The target is a WXG100 family type VII secretion target from Paenibacillus, possibly a single domain of it, and the binder is a 113-residue nanobody. Every structure here is computed, and every effect on binding is a judgment drawn from how a modelled interface was rated, with nothing measured.

Target: MPIRVDVGILESIARQVRSGSRQISDEGRRVNSSVQEMTWKGNAYQRFIADYQTTYTKLNRTVDQMESFADLLERVAEAFRQADLEEDRRRAEQEQREREARARARANVQK

Starting nanobody: DVQLVESGGGLVQPGGSLRLSCAASESILGDSAMAWYRQGPGEQRELVAVILTGGIRAYADSVKGRFTISRDNAKNMVYLLMSNLRPEDTAVYYCNRFESEPWGQGTQVTVSS

Predicted starting complex, target first:
């Protein structure tokens, strides 16, 4: 679904994604600590640990992907801020040249 | 490397419209943020529009409300629909993945009476 957003909205989304990724990471660490404290043994335990390790790896990869997406949004937002600042500078310079041209034209008419 | 070819530029009167096209030599489906940039005479290349994976679109202030970026992943195309064109929009327009090189030849847009 295409969405049209401004720079401020991009930054807000980035903050929300980063906050969410950090919450997920923190809960994952808590679960991992509980798993590491288990004293259960046997074949059922070994199967659980294998599946758990796979899941924990995928969780951390997802957290990394969320952080990368937030970084991308911030870079896009910053790129537009810089483009908008440069456009503002260029416009101000053009307006100054136009004011100077009008002033010269008026001076010529009064002479 | 992906080759990107811009087209659709031309001479248009103020208030007019053009649609720029960007053809990719390979698939750019879903995995890349795509962008349009422009470079006016004596100016640095400036970001104009971005379309992200998932369809979020963002624009430079100078073109908001007048330009629309879109993509058609099935055809490996990115577009820039330009409306209500102004002389200030005169530039060579380039398509690329966001923050990527190299650049294509671009397509010239000239807005003049």
């Amino acid at each position: 679904m295409p969405i049209r957003v401004d720079v401020g909205i991009l930054e807000s989304i980035a903050r929300q994604v980063r906050s969410g990724s950090r919450q997920i990471s923190d809960e994952g660490r808590r679960v991992n600590s509980s798993v590491q404290e288990m004293t259960w043994k046997g074949n059922a335990y070994q199967r659980f640990i294998a599946d758990y390790q796979t899941t924990y790896t995928k969780l951390n990869r997802t957290v990394d992907q969320m952080e990368s997406f937030a970084d991308l949004l911030e870079r896009v937002a910053e790129a537009f801020r810089q483009a908008d600042l440069e456009e503002d500078r260029r416009r101000a310079e053009q307006e100054q040249r136009e004011r100077e041209a009008r002033a010269r034209a008026r001076a010529n008419v009064q002479k | 490397d992906v080759q990107l070819v811009e087209s659709g530029g031309g001479l248009v009167q103020p208030g007019g419209s053009l649609r720029l096209s960007c053809a990719a030599s390979e698939s750019i489906l879903g995995d890349s943020a795509m962008a349009w940039y422009r470079q006016g005479p004596g100016e640095q290349r400036e970001l104009v529009a971005v379309i992200l994976t998932g369809g979020i679109r963002a624009y430079a202030d100078s073109v908001k409300g007048r330009f629309t970026i879109s993509r058609d992943n099935a055809k490996n195309m990115v577009y820039l629909l330009m409306s209500n064109l102004r002389p200030e929009d005169t530039a060579v327009y380039y398509c690329n993945r966001f923050e990527s090189e190299p650049w294509g030849q671009g397509t010239q847009v000239t807005v003049s009476s």

Numbering runs sequentially along each chain, without an antibody scheme. In the starting model, the binder's CDR2 lies along a short target strand, where G55 and R57 make backbone hydrogen bonds to target I3 and V5. Binder L47, V50, L52, A58, A60 and F98 cover a helical face formed by target L72, R75, V76, A79 and F80. Binder E99 forms a salt bridge with target R75, and framework E43 and E46 pair with target R90. Each trial starts from the best design so far, the parent sequence.

What happens when E99Q removes a charge from the binder's CDR3?

Prediction: Computed binding goes down sharply. E99 lies against target R75 and pairs with its positive charge, whereas the glutamine variant has no reliable pose. The two side chains are nearly the same size, so the lost charge is the likely cause.

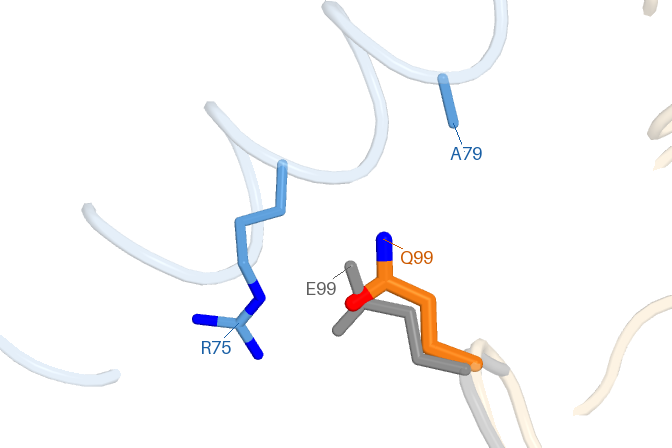
E99Q on the parent's pose near target R75 and A79, with the old side chain gray, the new one orange and the target's residues blue. Only one of the repeated predictions is pictured each time, with dashes for its possible hydrogen bonds; the text counts only contacts that most of the models share.

How does the binder respond to Y59N/F98L, which replaces two aromatic rings?

Prediction: The pair is strongly disfavored by the calculation. In the parent sequence, CDR2's Y59 rests on target R4, and CDR3's F98 spans target L72, R75, V76 and A79. The variant cannot be placed with confidence. Smaller side chains may cover these surfaces poorly, though either swap could be responsible.

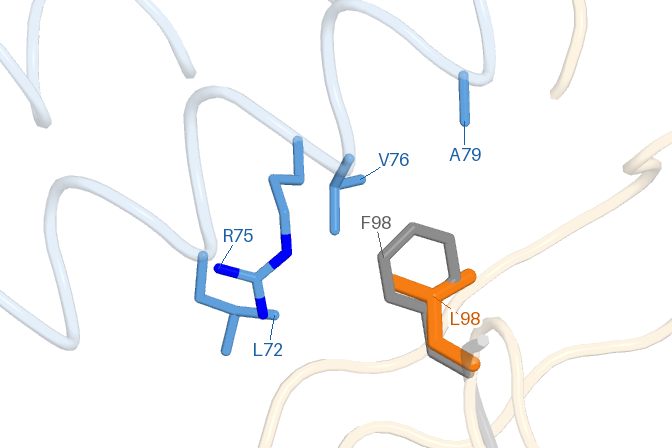
F98L laid onto the parent's pose beside target L72, R75, V76 and A79.

What about G54S/F98T, which puts small polar side chains in CDR2 and CDR3?

Prediction: Computed binding falls a long way, and no dependable pose emerges. G54 has no steady target contact to lose, so suspicion falls on trading F98's broad ring for a short threonine over a largely nonpolar patch. The serine's share remains unknown.

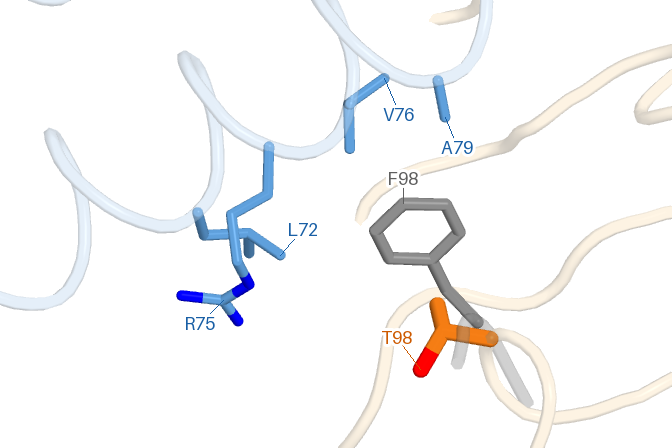
F98T laid onto the parent's pose, with target L72, R75, V76 and A79.

Suppose both CDR3 contacts are nonpolar and nonaromatic, as in F98I/E99M?

Prediction: The calculation strongly disfavors this, and the binder's placement becomes uncertain. Isoleucine lacks F98's flat surface, and methionine cannot form E99's salt bridge to target R75. Given E99Q, the missing charge could be enough to explain it.

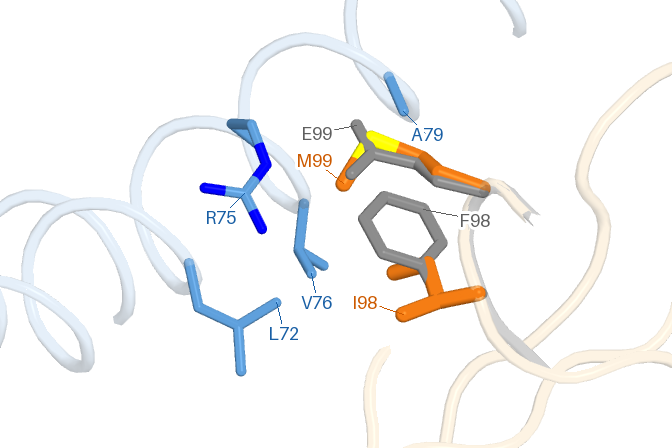
F98I/E99M laid onto the parent's pose near target L72, R75, V76 and A79.

What does A33D/G54V do at two positions with no steady target contact?

Prediction: Computed binding goes up. In CDR2, V54 now reaches target F69, giving that ring a nonpolar partner that glycine cannot supply. In CDR1, D33 only grazes target L72, while binder V50 loses touch with target V76. The new packing is a plausible reason, but this trial cannot divide the credit. Both swaps enter the parent sequence.

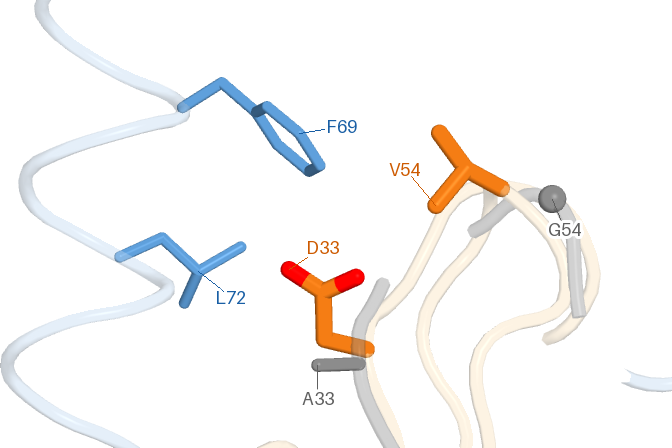
A33D/G54V beside target F69 and L72.

Along the target's strand, what follows from R57T?

Prediction: The swap is favored by the calculation and is carried forward. In this parent, R57 has a backbone hydrogen bond to target V5. T57 bonds to both I3 and V5 and also lies against P2. Threonine suits an extended backbone, which may steady the pairing. Elsewhere, binder I51 meets target P2, V50 regains target V76, and K64 forms a salt bridge with target D6, although L52 loses its packing on target L72.

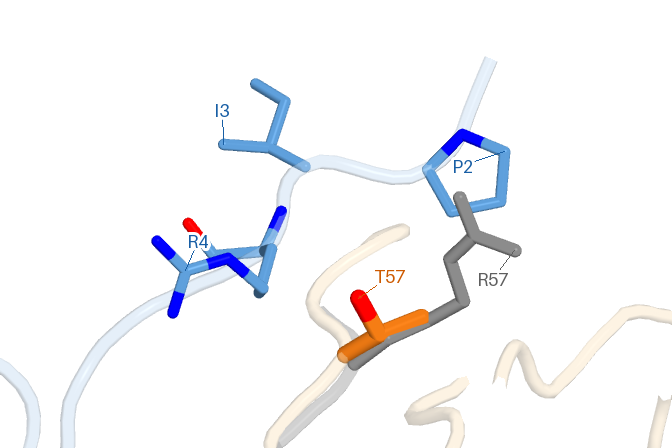
R57T next to target P2, I3 and R4.

What if one aromatic is exchanged for another at two sites, with Y59F/F98W?

Prediction: Computed binding is essentially unchanged. F59 rests on target R4 as tyrosine does, and W98 covers the same four helical residues as phenylalanine. Binder L52 also returns to target L72. The tyrosine hydroxyl appears dispensable and the larger ring tolerated, but the parent sequence stays as it is.

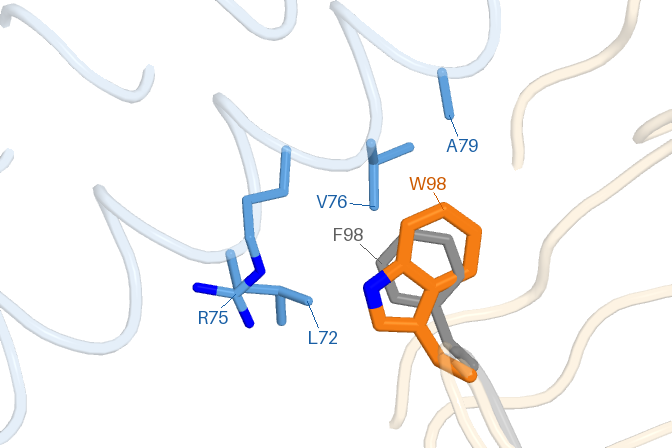
F98W against target L72, R75, V76 and A79.

How does G55A, one added methyl group in CDR2, affect the interface?

Prediction: The calculation is indifferent. Alanine keeps glycine's hydrogen bond to target I3, as one might expect of a bond between backbones. Binder E43 comes near the like charge of target E86, with no evident net cost. The swap is not kept.

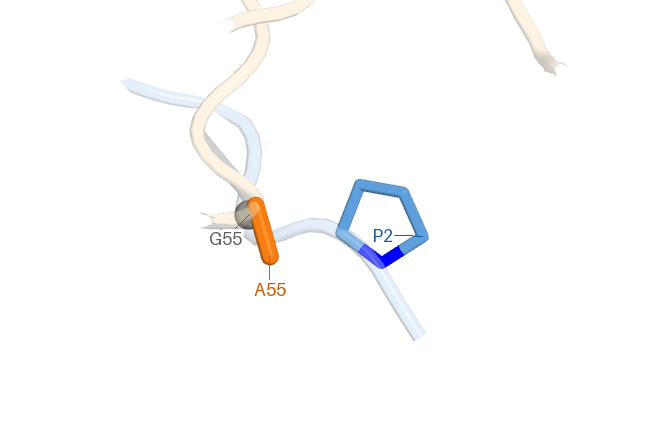
G55A beside target P2.

What comes of I56M/A58V, on either side of the binder's T57?

Prediction: Up goes computed binding. I56 touches target V5, while the longer, flexible M56 reaches I13 as well. A58 touches target F80, while V58 adds L10 and V76. Together they seem to fill the nonpolar space between strand and helices more fully, even though binder V50 leaves target V76 and E46 nears the like-charged target E87. Both swaps join the parent sequence, their separate contributions unknown.

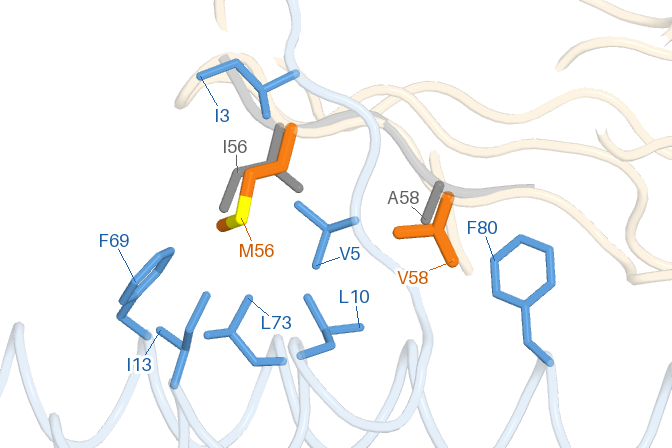
I56M/A58V among target I3, V5, L10, I13, F69, L73 and F80.

And with larger side chains in that stretch, T57R/V58F?

Prediction: This pair is disfavored by the calculation. The pose shifts, and R57 merely brushes target D6, without T57's backbone bonds to I3 and V5. F58 keeps target L10 and F80 but exchanges V76 for D6. Binder G55 loses its bond to target I3, and I51 leaves target P2. The ring may be too bulky to let the strands pair, though the arginine may contribute.

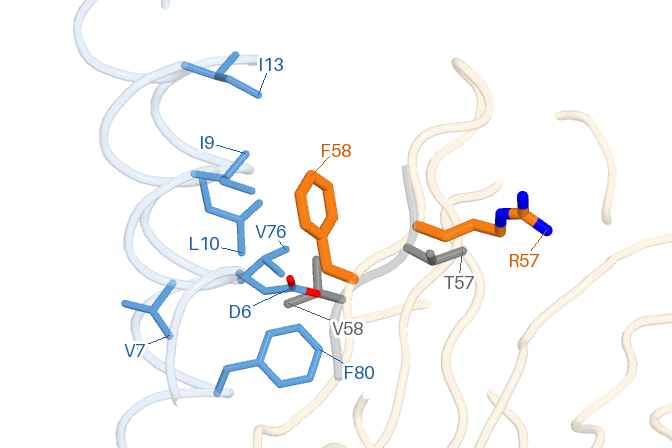
T57R/V58F with target D6, V7, I9, L10, I13, V76 and F80.

Where does D33T/V50H leave the design?

Prediction: Far lower in computed binding, with no trustworthy pose. In the parent sequence, D33 lightly touches target L72 and V50 sits against target F80. A larger, polar histidine could fit that nonpolar spot badly, but the change at 33 could matter just as much.

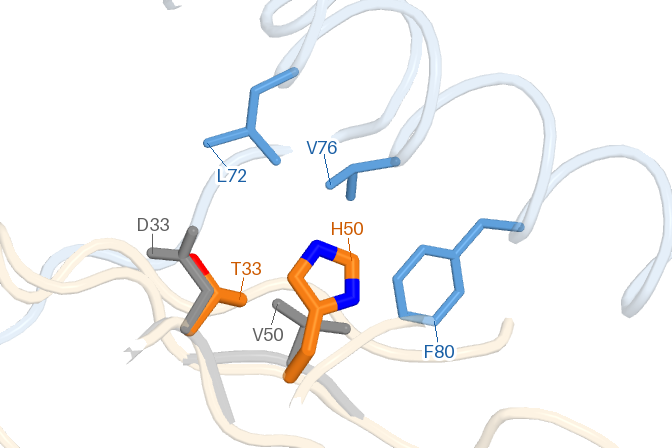
D33T/V50H laid onto the parent's pose near target L72, V76 and F80.

What happens with V54A/T57R, which trims one CDR2 side chain and lengthens another?

Prediction: Computed binding goes down. A54 still meets target F69, and R57 keeps the backbone bonds to target I3 and V5 while touching P2, so the contacts offer little explanation. The direction agrees with the earlier preference for threonine at 57, and alanine may also cover F69 less well.

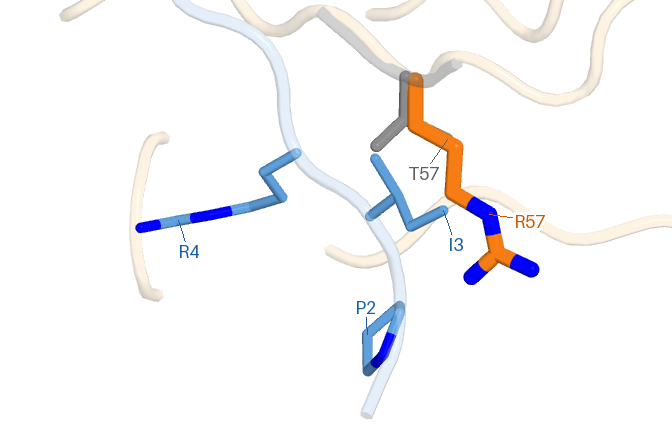
T57R alongside target P2, I3 and R4.

What if CDR2 gains a ring and CDR3 gives one up, in G55Y/F98I?

Prediction: The calculation disfavors the exchange. Y55 preserves the backbone bond to target I3, but I98 touches only target V76, where F98 also covers L72, R75 and A79. Binder V58 loses target V76 too. Thinner coverage of the helix is the likelier cause, although the swaps are not separated.

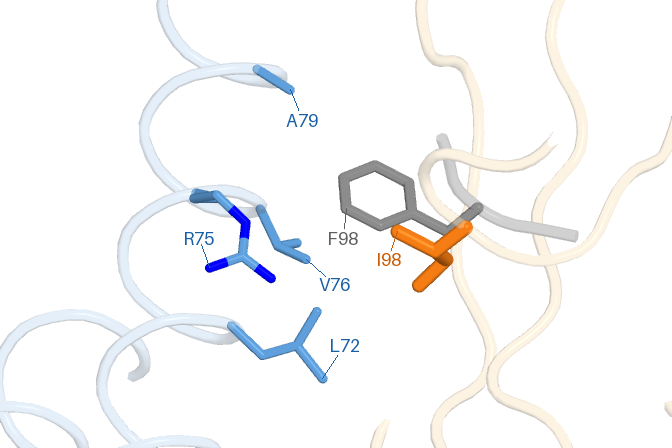
F98I facing target L72, R75, V76 and A79.

How does L52V/E99W fare, with a smaller residue in CDR2 and a bulky one in CDR3?

Prediction: Computed binding drops. L52 skims target L72, L73 and V76, whereas V52 lies on F80. W99 contacts target V5, L10 and I13, abandoning the salt bridge to R75, and binder F98 loses target L72. The new nonpolar contacts apparently do not repay those losses.

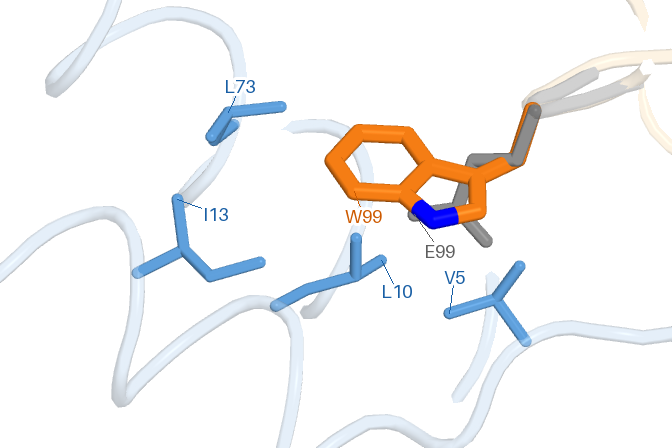
E99W with target V5, L10, I13 and L73, the parent laid onto the variant's pose.

What is the effect of D33H/T57I?

Prediction: The pair is heavily disfavored by the calculation, which settles on no convincing pose. The parent's light D33 contact with target L72 and its T57 backbone bonds to target I3 and V5 can no longer be traced. Isoleucine also suits strands, which points tentatively toward position 33, though threonine's hydroxyl or smaller size could matter.

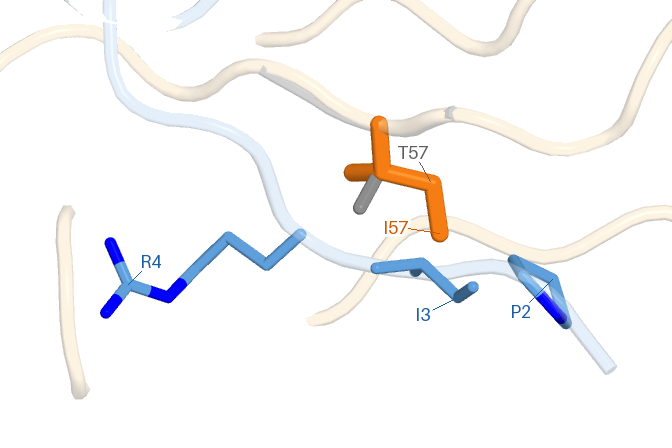
T57I laid onto the parent's pose beside target P2, I3 and R4.

What does D33T do by itself?

Prediction: Computed binding plunges, and the pose is again unreliable. This swap alone is therefore enough to account for the D33T/V50H result. D33's slight contact with target L72 does not explain so large an effect. Aspartate may support the binder's own loop shape or charge balance, but that is conjecture.

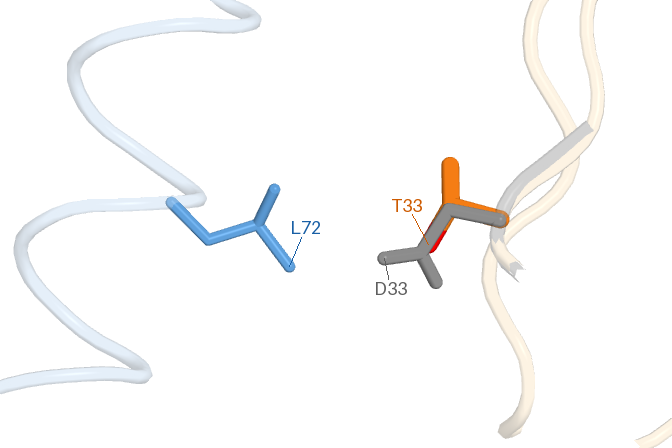
D33T laid onto the parent's pose near target L72.

What do two rings in CDR2, L52F/V54H, bring?

Prediction: They are disfavored by the calculation. F52 presses against target L10, L72, L73 and V76, much more than leucine's light touch, but H54 has no steady contact where V54 meets target F69. Binder I51 and V58 lose target P2 and V76, respectively. At the edge, E43 gains a salt bridge to target R89, but two new like-charge pairs appear as another disappears. Losing F69 or crowding the neighbors may outweigh the added packing.

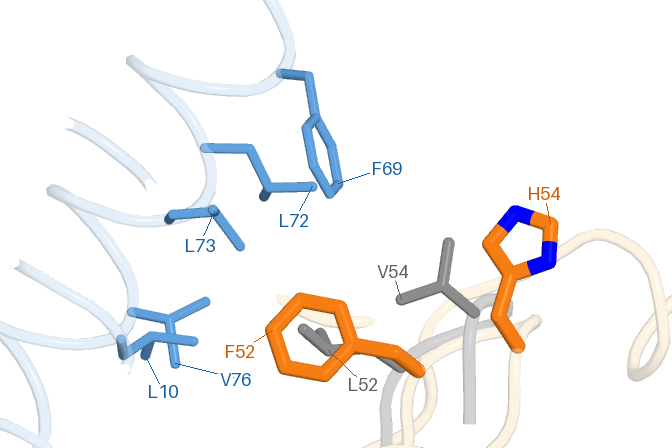
L52F/V54H among target L10, F69, L72, L73 and V76.

And what if CDR1 presents a ring to the helix, with D33F?

Prediction: Computed binding declines. F33 contacts target F69, L72, L73 and V76, where D33 hardly reaches L72. Binder V50 gains target V76, but V58 loses it and I51 loses target P2. The ring may disturb CDR2's seating or forfeit whatever aspartate provides. Touching more of the target does not ensure a better prediction.

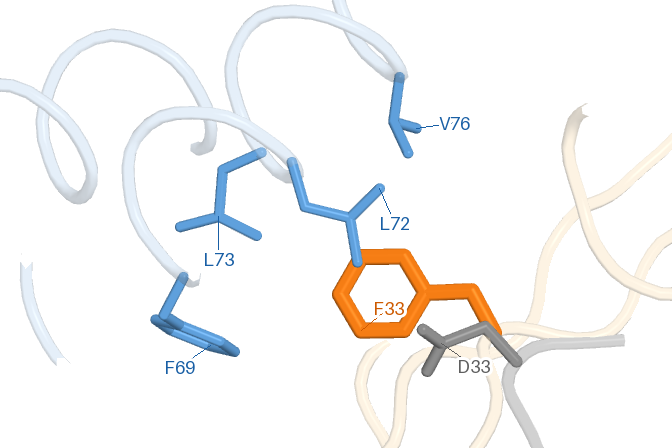
D33F against target F69, L72, L73 and V76.

The best design overall carries A33D/G54V/I56M/R57T/A58V. Its computed binding is far above that of the start, and its modelled interface is confident.

Final nanobody: DVQLVESGGGLVQPGGSLRLSCAASESILGDSDMAWYRQGPGEQRELVAVILTVGMTVYADSVKGRFTISRDNAKNMVYLLMSNLRPEDTAVYYCNRFESEPWGQGTQVTVSS

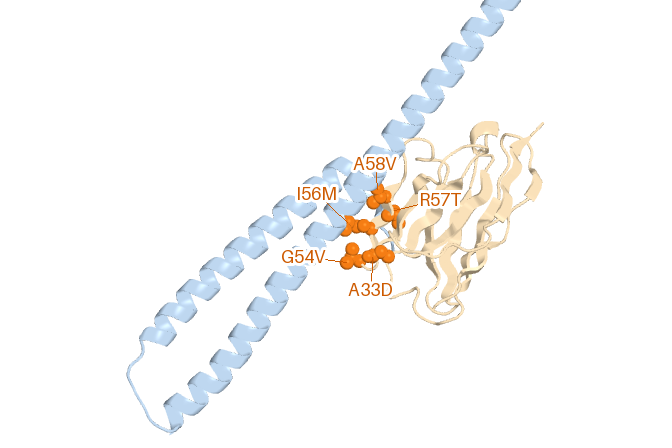
The whole final complex, with the target pale blue, the binder pale orange and side chains that differ from the start as orange spheres.

What, then, does this target want? The predictions favor a CDR2 that pairs with target I3 and V5 through the backbone at binder positions 55 and 57, with threonine at 57 and either glycine or alanine at 55. Around that pairing they favor moderately sized nonpolar side chains: V54 on target F69, M56 toward target V5 and I13, and V58 against target L10, V76 and F80. On the helix, they favor an aromatic at 98, phenylalanine or tryptophan, and glutamate at 99 for target R75. They also favor aspartate at 33 over threonine or phenylalanine, for reasons the contacts leave open. An aromatic at 59 on target R4 and the framework salt bridges to target R90 and D6 complete the interface, though none is tested alone.

The predictions argue against removing the charge at 99, replacing D33 or restoring arginine at 57. Less certainly, since these swaps come in pairs, they discourage a nonaromatic residue at 98 and bulky rings at 52, 54 or 58.